# Reshaping a minibinder against a DUF433 protein

The starting design was a helical minibinder of 90 residues, set against a DUF433 domain-containing protein from Cyanophyceae, of which the sequence here may be a single domain.

Target: MKLEDYFTFLSADDIRIRGTRVGIETILYEYIYNHQSPEAIANIYTNLSLEQIYATILYFLHNQQSVTQYMIDWLNYCQESEKQQIENPPNYVIRLRQIKAEREMITR

Starting design: MSPIEEFIEYAANLPENPSLEEFLDYLLKKGLEIVEAEATVEELDKLEERLEQIGRESPIGKQPSISNNLKELVKLLKEIAEIREAAEAQ

Every structure and every verdict on binding came from computation, not measurement.

The binder's helix 4 ran along the target from W74 to T107. Its L73, L76, L77 and I80 covered a hydrophobic strip formed by the target's Y92, V93, L96 and I99, while its E72 and E79 paired with target R97 and K100. Binder helix 2 also closed around Y92, and helix 3 and the loops reached a second patch containing target D14, R16, R21, E25, I44 and Y45.

## 1. L24P

Proline replaced L24 of binder helix 2, which rested against the target's P90 and Y92. Predicted binding was essentially unchanged, and the variant was set aside. The proline only grazed those residues, suggesting that close packing here contributed little.

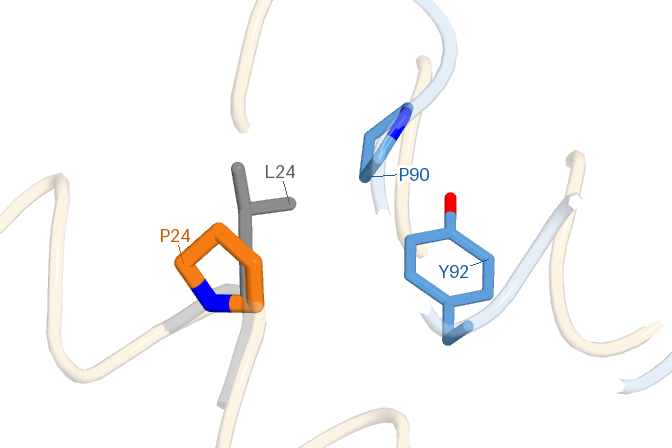
L24P beside target P90 and Y92, with the old side chain in gray, the new one in orange and target residues in blue. The close-ups each come from a single predicted structure, whose polar contacts are dashed; the text goes by what most predictions agree on, which may be fewer bonds.

## 2. R56M

In helix 3, R56 lay against target I44 and Y45 and hydrogen-bonded to the I44 backbone. Methionine in its place was disfavored by the calculation. Only a faint contact with I44 remained, so the cost probably came from losing both the packing and arginine's hydrogen-bonding tip.

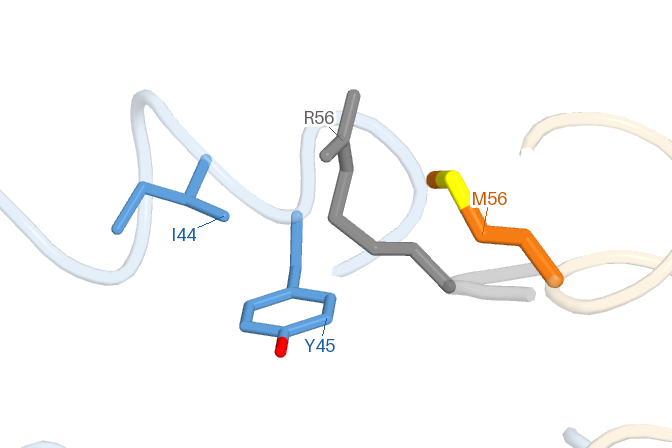
R56M with the target's I44 and Y45.

## 3. G31A and N68E

Two replacements came together: G31A in helix 2, where glycine skimmed target L96, and N68E in helix 4, where asparagine brushed target S81, E82 and Q85. The pair was expected to reduce affinity sharply. The variant could not be placed on the target with confidence. Alanine may have crowded a tight spot, or glutamate may have repelled E82, but neither was tested alone.

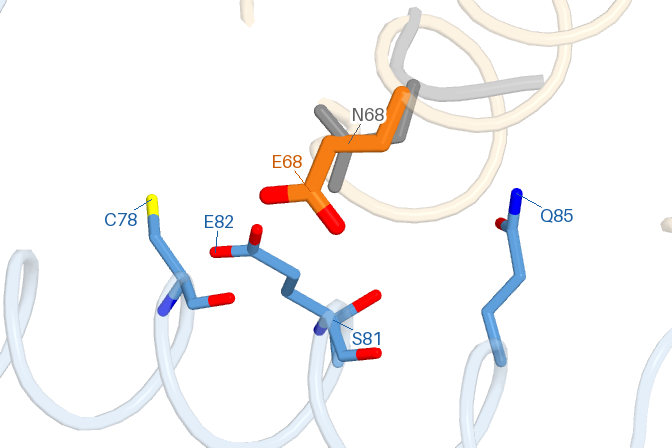
N68E near target C78, S81, E82 and Q85, with the variant superimposed on the earlier design's pose.

## 4. E57T

E57 of helix 3, just within reach of target N47, became threonine. The calculation showed no real preference, so glutamate stayed. Threonine sat more closely against N47, but that extra contact apparently counted for little.

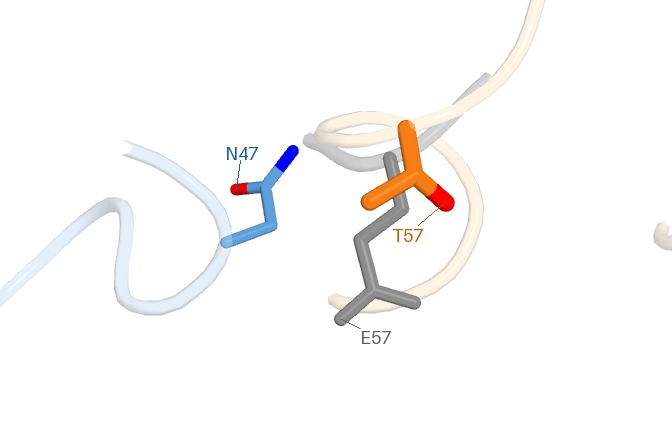
E57T next to target N47.

## 5. E72L

Leucine took the place of E72, the helix 4 glutamate that formed a salt bridge with target R97. This variant was predicted to bind worse. Leucine found target V93, but the bridge was gone, and binder N69 lost its hydrogen bond to target Q85. The hydrophobic contact seemingly could not repay those polar losses.

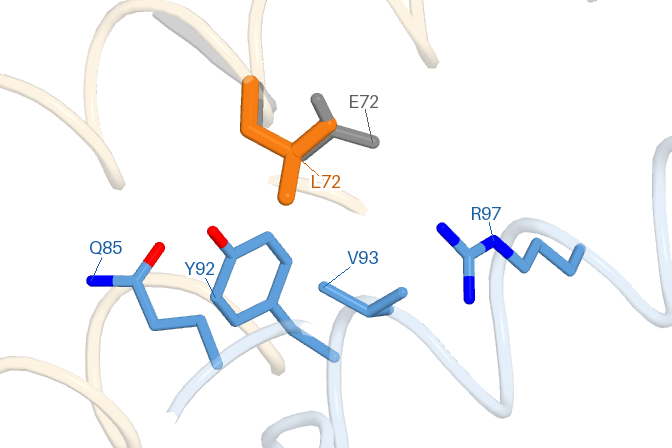
E72L among target Q85, Y92, V93 and R97.

## 6. E57Q and L73M

This variant combined E57Q, at the light contact with target N47, and L73M, where the helix 4 leucine leaned on target Y92. Expected affinity stayed about level, and neither replacement was kept. Glutamine grazed target R21 and N47, while methionine maintained the contact with Y92, plausibly because it offered the ring a similar nonpolar surface.

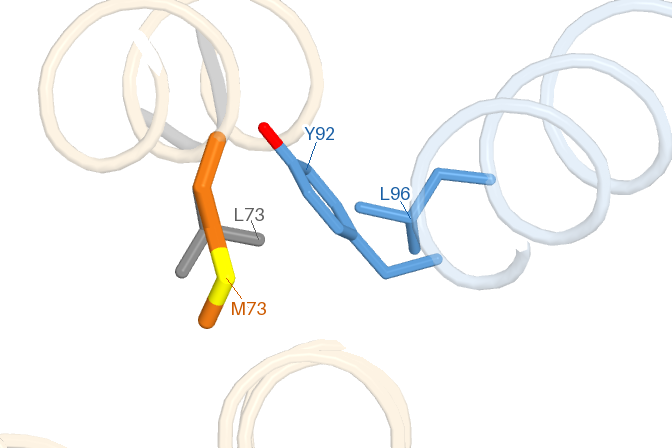
L73M with target Y92 and L96.

## 7. N69Q

N69 in helix 4 hydrogen-bonded to target Q85 and Y92 and also lay against Y92. Lengthening it to glutamine was expected to reduce affinity. The hydrogen bonds survived and packing against Q85 was added, so the contacts did not explain the result. Perhaps the longer side chain fitted with some strain.

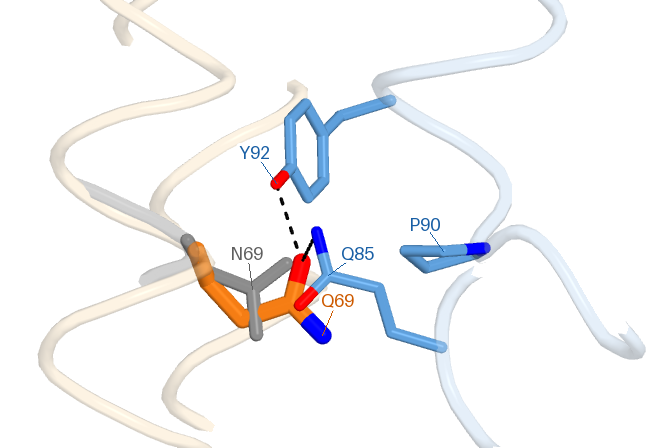
N69Q alongside target Q85, P90 and Y92.

## 8. P59Y

The binder's loop residue P59, which rested on target R21, was exchanged for tyrosine. The replacement was neutral in the calculation and was not retained. Tyrosine made no lasting contact with the target, which suggested that the proline's packing was dispensable.

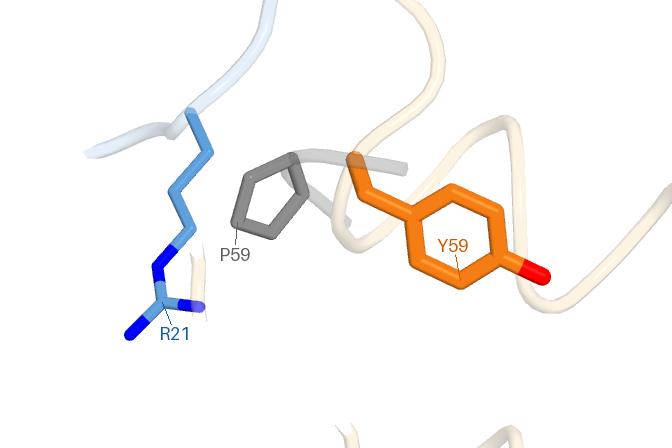
P59Y and the target's R21.

## 9. E16K

Binder E16, in a loop, formed a salt bridge with target R16 but also sat near the like charge of target D14. With lysine there, the design was predicted to bind worse.

Lysine paired with target E25, lay against D13 and D14, and hydrogen-bonded to Y70 and the D13 backbone. However, the R16 bridge disappeared, as did the one between binder K62 and target D14. Those original pairings may have been worth more than the new ones.

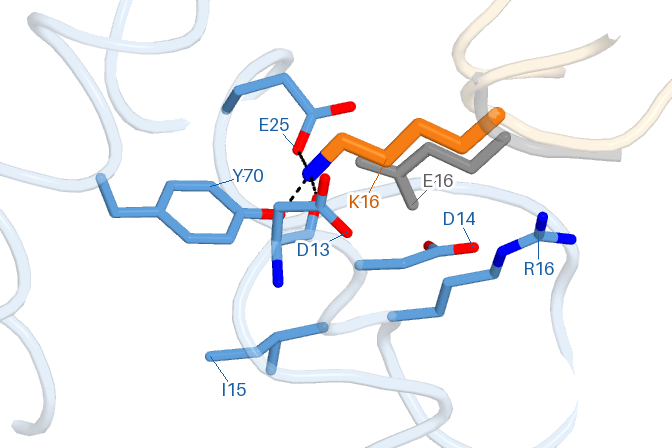
E16K amid target D13, D14, I15, R16, E25 and Y70, with the old binder superimposed on the new pose.

## 10. G61F

Phenylalanine replaced G61, a loop glycine in glancing contact with target W74. The calculation disfavored it, leaving the starting design as the best design so far. The ring found no stable partner on the target, so it probably burdened the loop with bulk for no return.

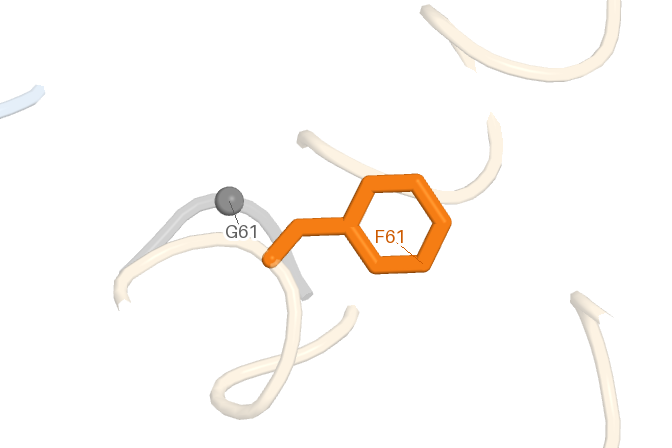
G61F, with no target residue near enough to be drawn.

## 11. P59S

Serine was next in place of P59, the loop proline against target R21. The variant was predicted to bind better and became the best design so far. Serine kept the same contact, leaving no obvious explanation. A small polar residue may have let the loop relax while staying against R21, a contact that tyrosine had given up.

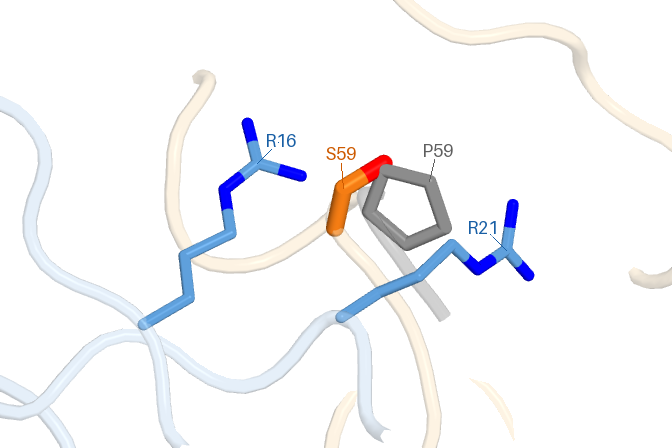
P59S near target R16 and R21.

## 12. G61K

With S59 in place, G61, still just brushing target W74, became lysine. This was expected to enhance affinity, and it was carried forward.

Lysine lightly touched target T26, Y45 and W74, while neighboring binder K62 shifted its packing from target E25 to R16. The benefit may have come from that rearrangement, with a flexible, charged side chain suiting the site better than phenylalanine's rigid ring.

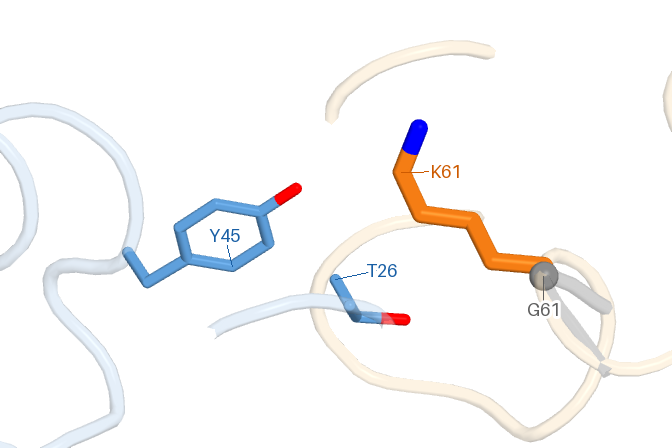
G61K with target T26 and Y45.

## 13. R56L

In the best design so far, binder R56 still lay across target I44 and Y45, though without its earlier hydrogen bond. Leucine here was disfavored by the calculation. It held only Y45, and binder E57 lost its packing against target N47, although an unfavorable approach between binder R84 and target R103 also vanished. As with methionine, the likely problem was a failure to span both I44 and Y45.

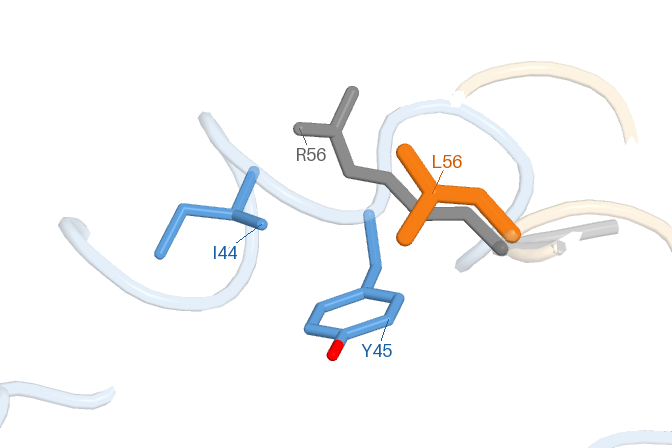
R56L beside target I44 and Y45.

## 14. N69D and E72A

Two helix 4 residues changed together. N69, hydrogen-bonded to target Q85 and Y92, became aspartate, and E72, which touched Y92 and paired with target R97, became alanine. The resulting design was predicted to bind worse.

Aspartate preserved the hydrogen bonds and alanine still met Y92. Binder K61 even gained a hydrogen bond to target Y45, and K62 regained packing against target E25. The missing R97 bridge was the likeliest cause, in keeping with E72L, though a cost from N69D could not be excluded.

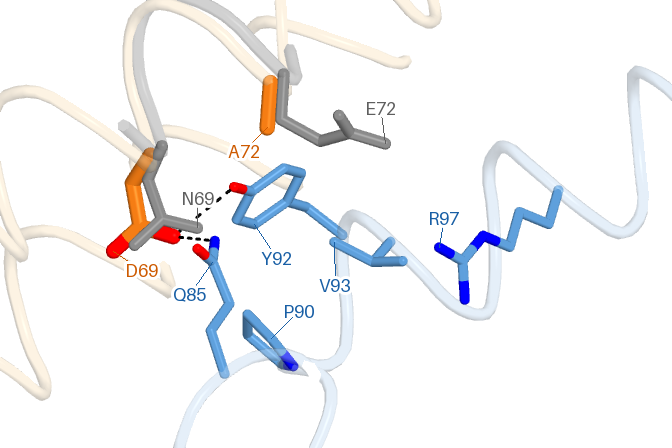
N69D and E72A among target Q85, P90, Y92, V93 and R97.

## 15. Q63N

The binder's loop residue Q63, at the fringe of target W74, was shortened to asparagine. Computed affinity hardly moved, and glutamine was retained. Asparagine skimmed target W74 and Y77, and binder S65 now bonded to target S81 through its side chain in place of its backbone, apparently an even trade.

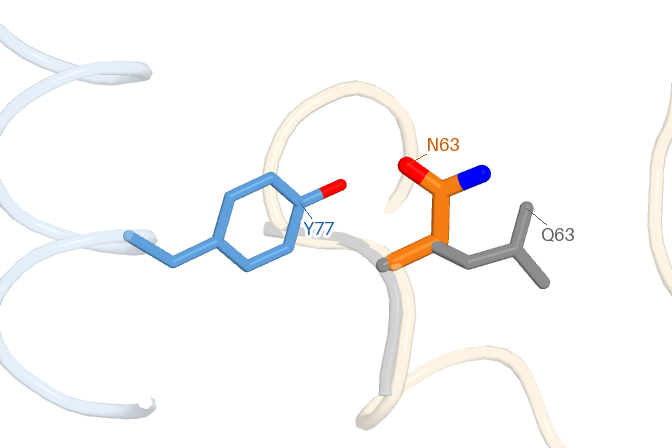
Q63N next to target Y77.

## 16. I83M

Methionine replaced I83, which sat late in helix 4 against target R103, E104 and T107. The calculation rated the two about equally, so isoleucine stayed. Methionine kept R103 and E104 and exchanged T107 for target K100. Either side chain seemed able to cover the nonpolar stems of these charged residues.

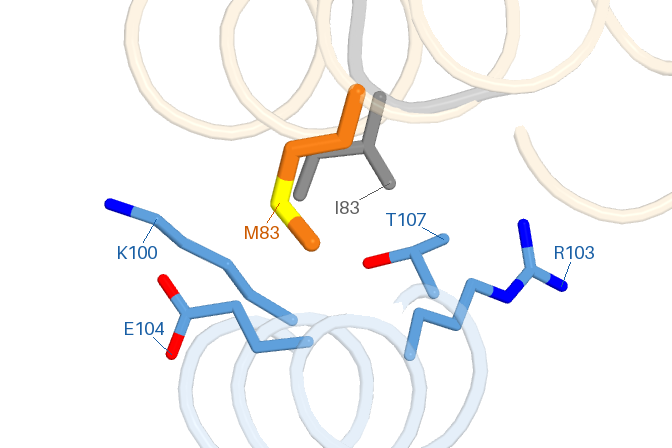
I83M with target K100, R103, E104 and T107.

## 17. E16D and K61P

E16D shortened the binder acid paired with target R16, while K61P removed the lysine that grazed target T26, Y45 and W74. Together they were expected to reduce affinity.

Aspartate bridged to both R16 and R21 of the target, and proline just reached R21. New backbone hydrogen bonds linked binder L14 and S59 to R21, and binder E57 to target N47. Against that, binder R56 left target Y45, and S65 lost its backbone bond to target S81. Proline may have distorted the loop, although its effect was not isolated.

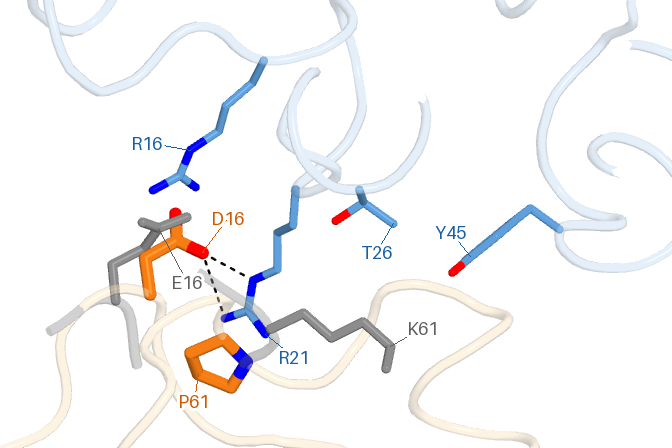
E16D and K61P with target R16, R21, T26 and Y45.

## 18. E16D and S65D

E16D, at the salt bridge to target R16, was now combined with S65D in helix 4, where the serine's backbone hydrogen-bonded to target S81. The calculation favored this pair, and both replacements entered the best design so far.

D16 again engaged target R16 and R21, and D65 held S81 through both side chain and backbone. Binder S59 and the L14 backbone hydrogen-bonded to R21, and K61 settled against target T26, while P64 lost its packing on target W74. The richer polar network probably helped, but neither replacement could be credited alone.

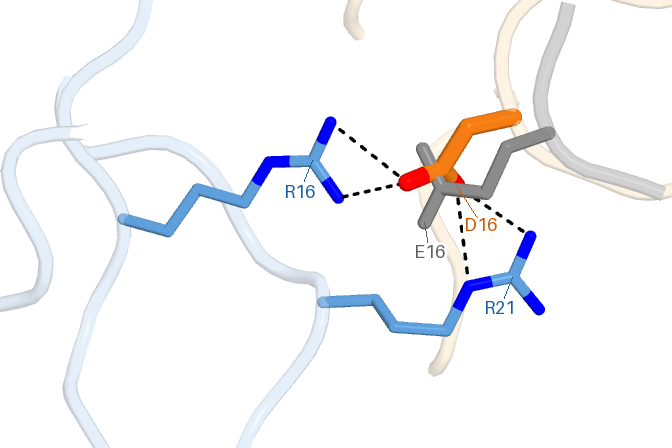
E16D with the target's R16 and R21.

## 19. L28F

L28 of helix 2, lying against target Y92 and R95, was enlarged to phenylalanine. No clear change in affinity was predicted, and leucine remained. The ring kept both contacts and added target N91, but binder E72 lost its packing on Y92, so gain and loss may have cancelled.

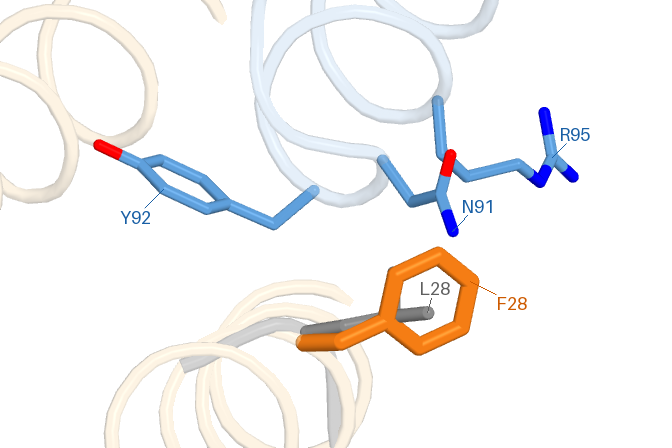
L28F beside target N91, Y92 and R95.

## The final design

The best design overall carried E16D, P59S, G61K and S65D. It was predicted to bind far better than the starting design, with a confidently modelled interface.

Final design: MSPIEEFIEYAANLPDNPSLEEFLDYLLKKGLEIVEAEATVEELDKLEERLEQIGRESSIKKQPDISNNLKELVKLLKEIAEIREAAEAQ

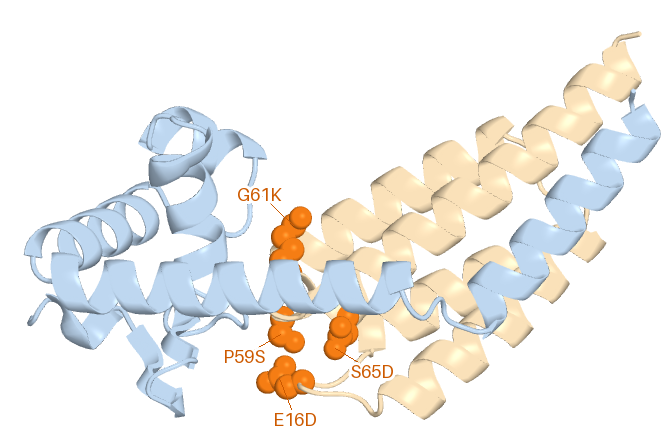
The final complex, with the target in pale blue, the binder in pale orange and the side chains changed by E16D, P59S, G61K and S65D as orange spheres.

## What this target wants from a binder

The predictions favored a hydrophobic core bordered by well-placed polar groups. Binder L24, L27, L28 and L73 surrounded target Y92, and L76, L77, I80 and I83 continued along the target helix. The nonpolar replacements tried at 24, 28, 73 and 83 were tolerated without predicted gain. The polar border was more selective: the calculation preferred arginine at binder position 56 across target I44 and Y45, asparagine at 69 for target Q85 and Y92, and glutamate at 72 opposite target R97.

The predicted gains lay in the binder's loops and at the start of helix 4. They came from serine at 59, lysine at 61 beside the salt-bridging K62, and aspartates together at 16 and 65, the former facing target R16 and R21 and the latter target S81.

The predictions argued against reversing the charge at binder position 16, putting hydrophobic residues at 56 or 72, lengthening 69, or placing phenylalanine, and possibly proline, at 61. Above all, they disfavored the combination of G31A and N68E. Added contacts alone were a poor guide, especially when they came at the expense of an existing salt bridge.